A phenylalanine on a loop of the target lies among several side chains of the starting binder, a 125-residue nanobody. The target is CheD, a probable chemoreceptor glutamine deamidase from Desulfuromonadaceae. All structures and binding outcomes here are computed, and none has been measured.

Target sequence: MTPLEQLPKIYLKPGELTINEHPAEVATVLGSCVAVTLYSPRHIVGAICHAMLPQGGKRGGFKYVDGALFHMLECFERLGISRDEIEAKLFGGSDMFPVLHPTKVNTVGRQNIAMAQQLLQEEGLVPRVADVGGRQGRKLIFYPHTGEVFLKRLKKTWRDG

Starting nanobody: QVQLQESGGGLVQAGGSLRLSCAASGHTISDFDIGWFRQAPGKEREFVGAILSVDGFTSYADSVKDRFTISRDNAKNTVYLEMNNLKPEDTAVYYCAARREEEDDKGEPYWEVYWGQGTQVTVSS

Folding the sequences together gives this model.
Amino acid sequence: MTPLEQLPKIYLKPGELTINEHPAEVATVLGSCVAVTLYSPRHIVGAICHAMLPQGGKRGGFKYVDGALFHMLECFERLGISRDEIEAKLFGGSDMFPVLHPTKVNTVGRQNIAMAQQLLQEEGLVPRVADVGGRQGRKLIFYPHTGEVFLKRLKKTWRDG
Amino acid sequence: QVQLQESGGGLVQAGGSLRLSCAASGHTISDFDIGWFRQAPGKEREFVGAILSVDGFTSYADSVKDRFTISRDNAKNTVYLEMNNLKPEDTAVYYCAARREEEDDKGEPYWEVYWGQGTQVTVSS
């Protein structure tokens, strides 16, 4: 009997990222954090981050949108992947506190979304998919060898009492 | 379940300052995102600001930006709201709230919010 082949399973924690040149299944859960996926269909390379805060500058690392995105793009550049072949997607950034008048509050989730969209635009990337905001958490499964993302909305992001 | 107790409210003249405290028991406060809210008589509860578990990142409502500061003292298991240049429209009951990721019986994540009891702030003209 031949064993059933399975993809390596990676759970991506907040503040982590992964760049995969081989088939894998990458799972992560988003509240106010954002995930950016980058995929090259020509090179069959996928990357995903789980950023928690909008901006940390050069020393901030991967918990920040700017640090994570620039690292993934730098790695793609070293692999010879040009910007015009990259498929980008953006997810997350929910409001995790009960905010009644959201237009008067710039929550951390909204700041994460705005920073990710701004930086992708400055790098010449338009997200092919953007599923952002709201009040629900998201579970993602990313396949770096196909660029596919499966998304499930979770139950409420809070409960009364 | 985390329990929160606000303190430090009172009567203050316009232009004055107060520092509110949100003390946690039963859990470590730095494991939570902590929000401050306020509710004036006859109005809906509104978000004031928050401090996140991660890096103590803070955010504020536009109406209090540059006047209010949130900080965390992990040794005292307490989050503070420093309120400066107070105005009569800041009069309200102030609440703190704690949030973190939790799991239900089936292992599914959800985010529970735990509320304090509130402390009254009154700003006289």

Numbering runs sequentially along each chain rather than by an antibody scheme. That phenylalanine is target Phe97. Substitutions always refer to the binder, and the starting design is the first running best.

## Trial 1: Y110V

Binder Tyr110, in CDR3, has no steady contact with the target. What happens to binding with Y110V?

Prediction: It improves, and Y110V is carried forward. Valine packs against target Thr157, though the benefit may come simply from removing a bulky ring that contributes little.

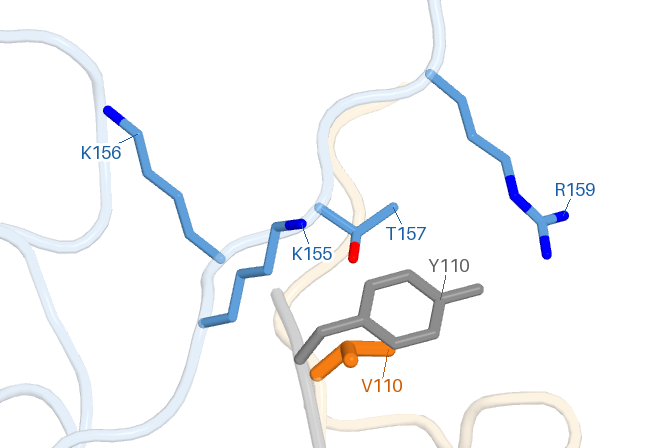
Y110V near target Lys155, Lys156, Thr157 and Arg159, with the old side chain gray, the new one orange and target residues blue. Only one of the repeated predictions is pictured each time, with dashes for its possible hydrogen bonds; the text goes by what most predictions agree on, which may be fewer bonds.

## Trial 2: P109F

Binder Pro109, in CDR3, rests on target Val29. Does P109F undermine what the running best does well?

Prediction: Yes, severely. Phenylalanine loses the Val29 contact and only grazes target Tyr11. Proline's compact ring and restricted backbone probably help hold this turn against the target's strand.

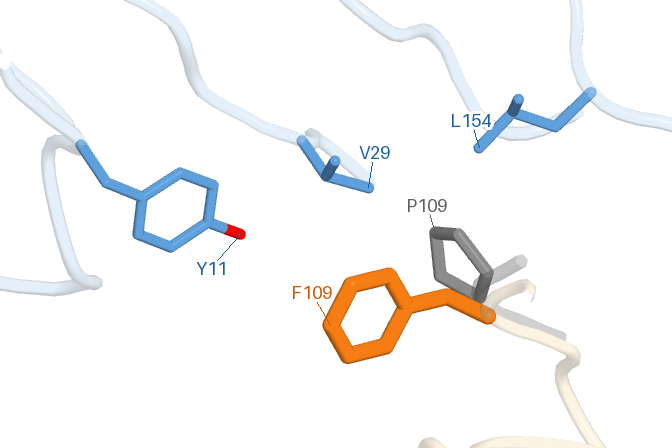
P109F with target Tyr11, Val29 and Leu154.

## Trial 3: W111F

Binder Trp111, in CDR3, packs against target Val29, Leu30, Met96, Gly137 and Leu154. How would a version differing only by W111F compare in affinity?

Prediction: Its affinity is lower. Phenylalanine keeps those neighbours and adds target Gly31 and a backbone hydrogen bond to Thr157. The contacts alone do not explain the loss, but the larger indole may fill this hydrophobic patch better.

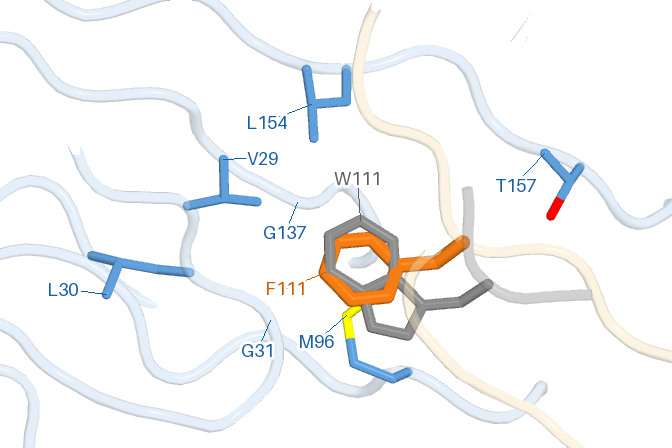
W111F among target Val29, Leu30, Met96, Gly137 and Leu154.

## Trial 4: D55A, E112T, V113F

Binder Asp55, in CDR2, touches target Leu53, forms a salt bridge with Lys63 and hydrogen-bonds to Tyr64. In CDR3, Glu112 pairs with target Arg159 and Val113 touches Trp158. Could D55A, E112T and V113F cost the binder some grip?

Prediction: Yes, the grip loosens greatly. Binder Thr112 hydrogen-bonds to target Arg159, and Phe113 adds packing on target Phe97 and Pro98, but Ala55 makes neither of aspartate's polar bonds. That loss is a plausible cause, although it is not isolated.

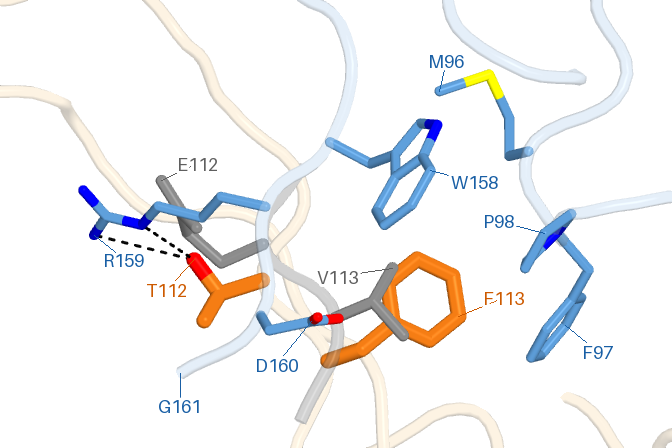
V113F and E112T near target Phe97, Pro98, Trp158 and Arg159.

## Trial 5: F57Y, W111F, V113F

Binder Phe57, in CDR2, packs on target Leu53, Pro54, Val108 and Gln111. Binder Trp111 covers the patch around target Val29, and Val113 meets Trp158. How would F57Y, W111F and V113F change engagement?

Prediction: They weaken it. Binder Tyr57 adds a hydrogen bond to target Gln111 and Phe113 reaches Met96 and Phe97, while binder Arg99 loses its bond to the Met96 backbone. W111F is unfavourable alone and could account for the decline.

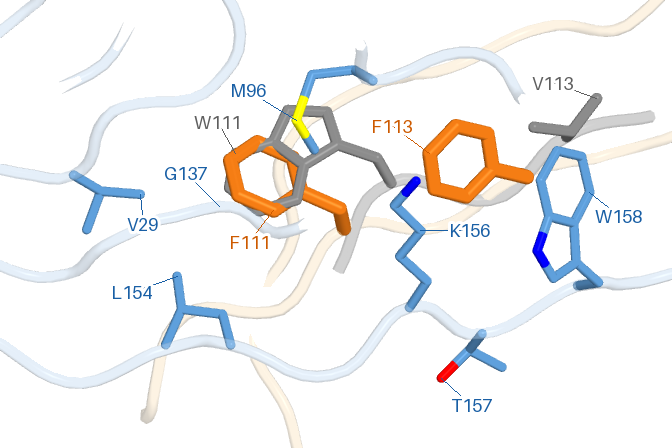
W111F and V113F near target Val29, Met96, Leu154 and Trp158.

## Trial 6: L52W

Binder Leu52, in CDR2, lies against Val108 in a target helix. What verdict does L52W earn?

Prediction: Strongly unfavourable. The complex no longer models reliably, so new contacts cannot be assigned. Tryptophan is probably too large for the space that leucine occupies.

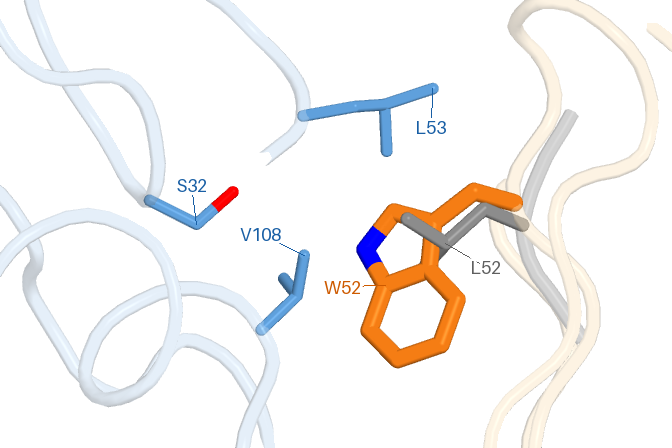
L52W with target Ser32, Leu53 and Val108.

## Trial 7: S59N, R99G, E112I

Binder Ser59, in CDR2, brushes the target around Asn106. Binder Arg99, in CDR3, packs on target Met96 and Phe97 and bonds to the Met96 backbone, while Glu112 pairs with Arg159. What happens with S59N, R99G and E112I?

Prediction: Binding gets weaker. Binder Asn59 stays peripheral, Ile112 touches target Arg159 without a salt bridge, and Gly99 scarcely reaches Phe97. Binder Trp111 also loses target Val29, Gly137 and Leu154, suggesting that CDR3 shifts, perhaps for lack of a side chain at 99.

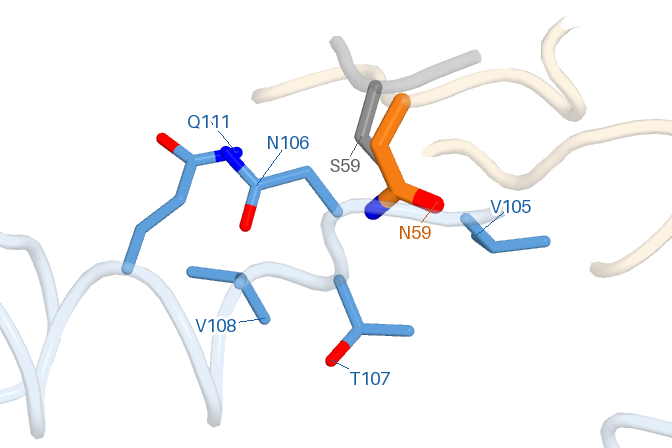
S59N beside target Val105, Asn106, Thr107 and Val108.

## Trial 8: Y114T

Binder Tyr114, at the end of CDR3, only skims target Arg159. Does Y114T undermine the running best?

Prediction: Yes, it does. Threonine has no lasting target contact. So little is lost directly that the cause is unclear, though the ring may support the loop's own shape.

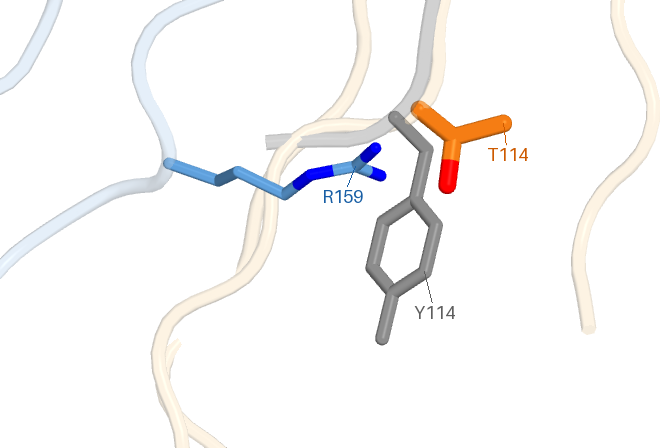
Y114T near target Arg159.

## Trial 9: I34L, V54Y, E108Y

Binder Ile34, in CDR1, grazes target Phe97. Binder Val54, in CDR2, packs on target Met52 and Leu53, and Glu108, in CDR3, lightly touches Lys139 and Leu154. How would affinity compare with I34L, V54Y and E108Y?

Prediction: It is much lower, and no dependable binding arrangement emerges. Tyrosine at 54 could crowd the target's loop, but any of the three might be responsible.

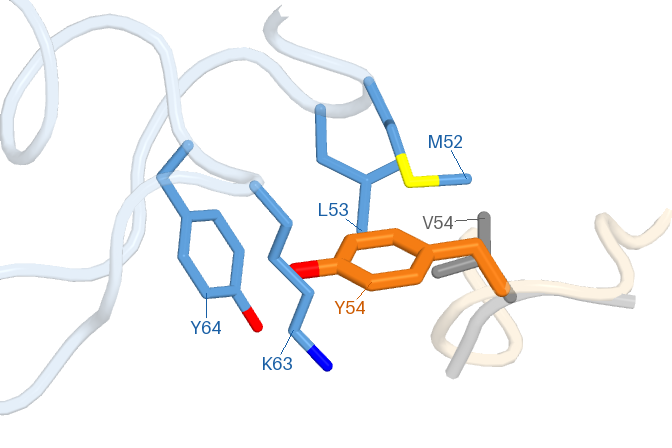
V54Y, laid onto the earlier design's pose, with target Met52, Leu53, Lys63 and Tyr64.

## Trial 10: D33G, V54G, R99K

Binder Asp33, in CDR1, and Arg99 both lean on target Phe97, with Arg99 also holding Met96. Binder Val54 meets target Met52 and Leu53. Could D33G, V54G and R99K cost some grip?

Prediction: Yes, a great deal, and the binder's placement becomes uncertain. Two glycines remove packing surface and may make CDR1 and CDR2 too flexible. Lysine's share cannot be separated.

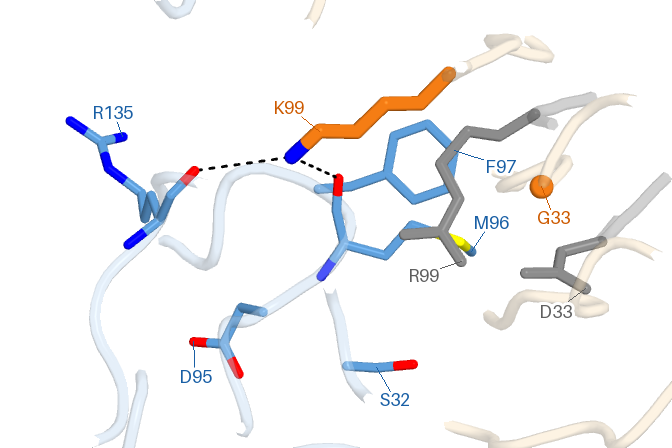
R99K and D33G near target Asp95, Met96, Phe97 and Arg135.

## Trial 11: V110S

Binder Val110 sits against target Thr157. How would V110S change engagement?

Prediction: It leaves engagement about the same, and valine stays. Serine gives up the Thr157 contact at no apparent cost, which suggests that the earlier gain owes more to removing tyrosine than to valine's packing.

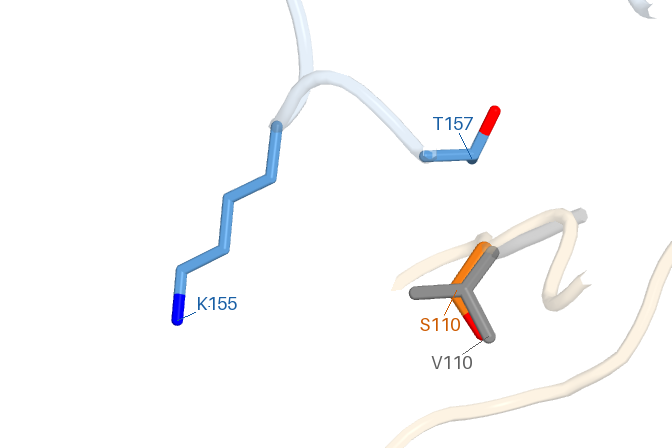
V110S near target Lys155 and Thr157.

## Trial 12: I34D, E108K, V113Y

Binder Ile34 and Glu108 make only light contact, with target Phe97 and with Lys139 and Leu154 respectively. Binder Val113 packs on target Trp158. What is the verdict on I34D, E108K and V113Y?

Prediction: Very unfavourable, with no trustworthy model of the complex. Position 34 usually faces a nanobody's core, where a charge is costly, and binder Lys108 might repel target Lys139. Neither explanation is tested alone.

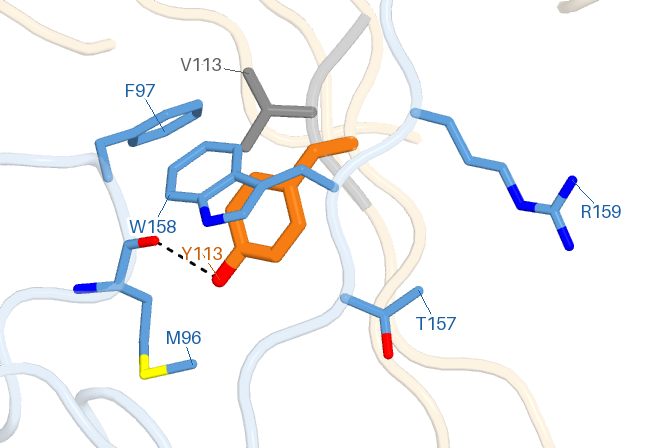
V113Y with target Met96, Phe97, Trp158 and Arg159.

## Trial 13: I34F, G35Y, E112L

Binder Ile34 and Gly35 lie at the fringe of target Phe97, and Glu112 pairs with Arg159. What happens with I34F, G35Y and E112L?

Prediction: Binding weakens. Binder Tyr35 packs on target Phe97, Phe34 has no steady contact, and Leu112 keeps only packing with Arg159. Binder Asp33 loses target Phe97 and Phe57 loses Gln111, so the added rings may displace existing contacts.

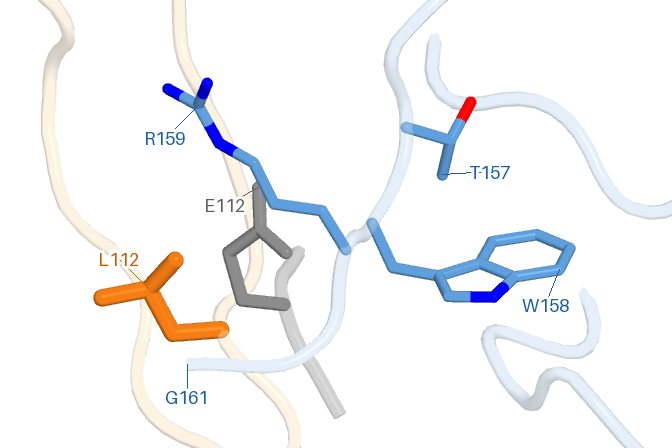
E112L near target Thr157, Trp158, Arg159 and Gly161.

## Trial 14: V54A, R99L, E112K

Binder Val54 touches target Met52 and Leu53, Arg99 holds Met96 and Phe97, and Glu112 forms its salt bridge with Arg159. Do V54A, R99L and E112K undermine the running best?

Prediction: No, they build on it, and all three are carried forward. Binder Leu99 keeps the packing on target Met96 and Phe97, while Ala54 and Lys112 make only faint contact. Binder Val113 gains a backbone hydrogen bond with target Arg159.

Leucine may suit this hydrophobic pair by offering bulk without charge, though no substitution can take sole credit. In this combination, the salt bridge from 112 and the hydrogen bond from 99 are both dispensable.

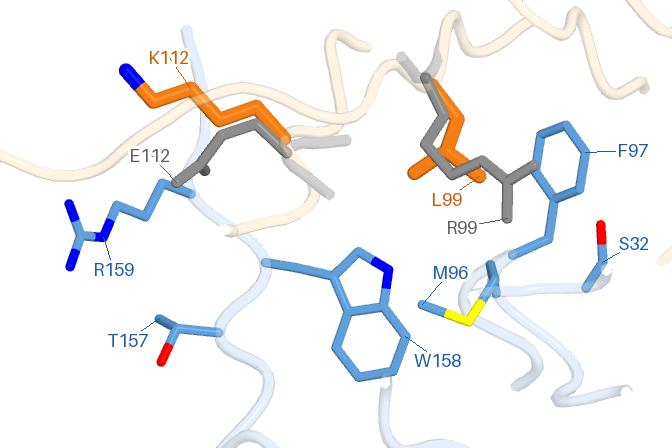
R99L and E112K near target Met96, Phe97, Trp158 and Arg159.

## Trial 15: A97F

Binder Ala97, at the base of CDR3, lightly touches target Phe97. How would affinity compare with A97F alone?

Prediction: It is far lower, and the binder finds no convincing position on the target. The new ring probably takes up room that the target's phenylalanine needs.

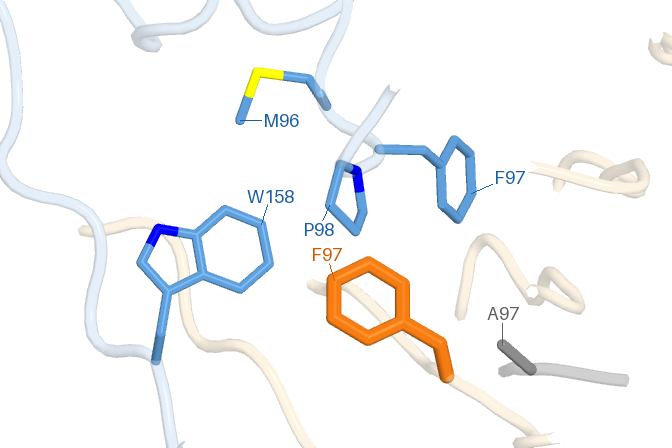
A97F with target Met96, Phe97, Pro98 and Trp158.

## Trial 16: I34S, A50D, D104V

Binder Ile34 grazes target Phe97, and Ala50, in CDR2, packs against it. Binder Asp104, in CDR3, brushes target Arg159. Could I34S, A50D and D104V cost some grip?

Prediction: No, the grip stays roughly as before, and they are not kept. Binder Ser34 and Asp50 only skim target Phe97, and Val104 has no steady partner. Binder Ala97 gains packing on target Phe97 as Asp33 loses it, so small shifts may cancel out.

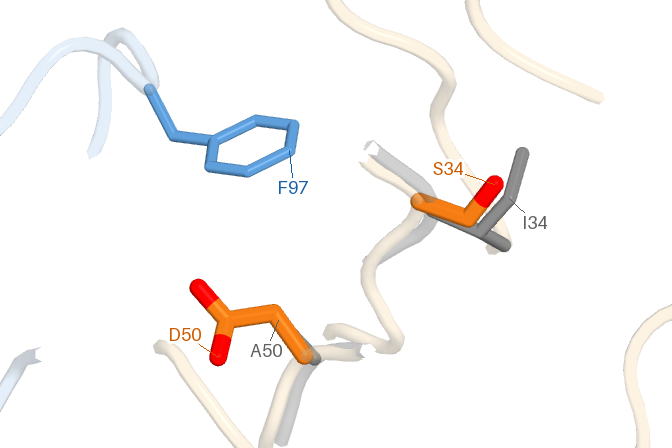
A50D and I34S around target Phe97.

## Trial 17: D104Q

Binder Asp104 has just its passing contact with target Arg159. How would D104Q change engagement?

Prediction: Engagement is essentially unchanged, and aspartate stays. Glutamine makes no stable contact, while binder Trp115 gains a hydrogen bond to target Asp160. Together with the valine variant, this suggests that the charge at 104 matters little.

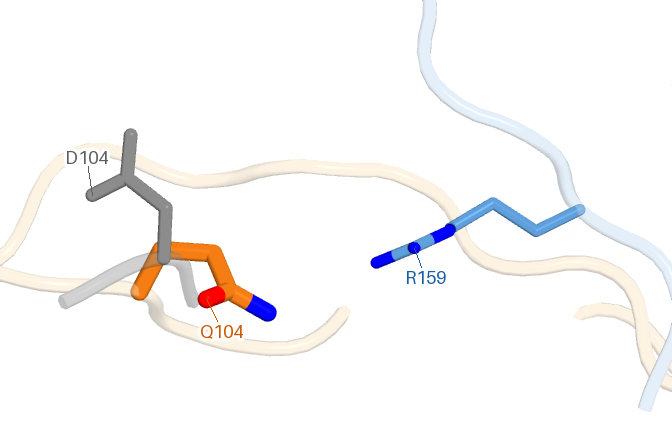
D104Q near target Arg159.

## Trial 18: I34V, S59T, V110L

Binder Ile34 borders target Phe97, Ser59 brushes Asn106, Thr107 and Gln111, and Val110 packs on Thr157. What verdict do I34V, S59T and V110L earn?

Prediction: Favourable; binding goes up, and all three are kept. Binder Val34 and Thr59 retain the same light contacts, Leu110 eases away from target Thr157, and binder Phe47 loses target Val99. These contacts do not explain the gain, which may reflect subtler changes in the binder's shape.

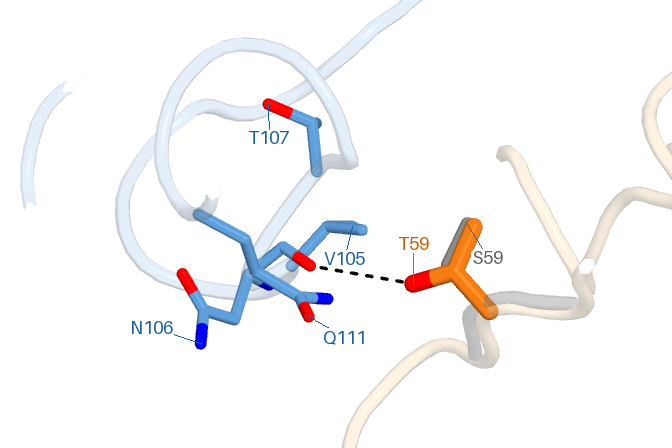
S59T beside target Val105, Asn106, Thr107 and Gln111.

## What the target wants

The best design overall comes from trial 18 and differs from the start by I34V, V54A, S59T, R99L, Y110L and E112K. It is predicted to bind far better than the start, with a confidently modelled interface.

Final nanobody: QVQLQESGGGLVQAGGSLRLSCAASGHTISDFDVGWFRQAPGKEREFVGAILSADGFTTYADSVKDRFTISRDNAKNTVYLEMNNLKPEDTAVYYCAALREEEDDKGEPLWKVYWGQGTQVTVSS

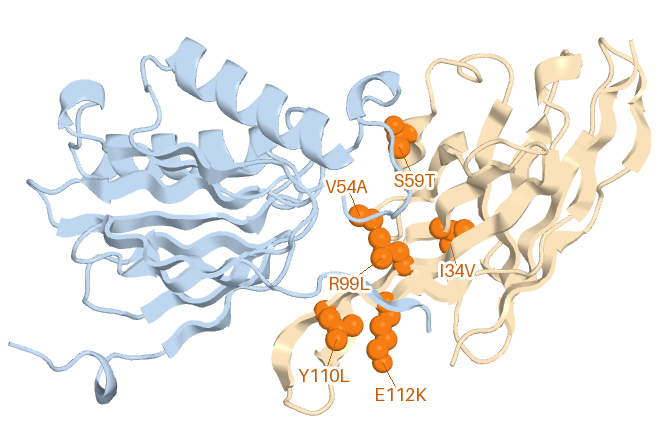
The whole final complex, with the target pale blue, the binder pale orange and side chains that differ from the start as orange spheres.

The predictions favour room for target Phe97, surrounded by binder Asp33, Phe37, Ala50 and Leu99. Binder position 97 is best kept small, and a hydrophobic side chain at 99 fits beside target Met96. The patch around target Val29 and Leu154 favours binder Pro109 and the full indole of Trp111.

In CDR2, the favoured design has Leu52 against target Val108, a small alanine at 54, an aromatic Phe57 across target Leu53 and Pro54, and an acidic Asp55 facing Lys63 and Tyr64. The target's C-terminal residues meet the backbone of binder Val113 and the ring of Tyr114, with no need for an acid at 112. Binder position 104 tolerates variety, and 110 accepts valine, serine or leucine.

The predictions argue against large aromatics at binder positions 52, 97 and 109, and against shrinking Trp111 or Tyr114. Less certainly, they disfavour glycine at 33, 54 or 99 and the loss of Asp55. Extra contacts alone are a poor guide, since several variants gain them and are still predicted to bind less well.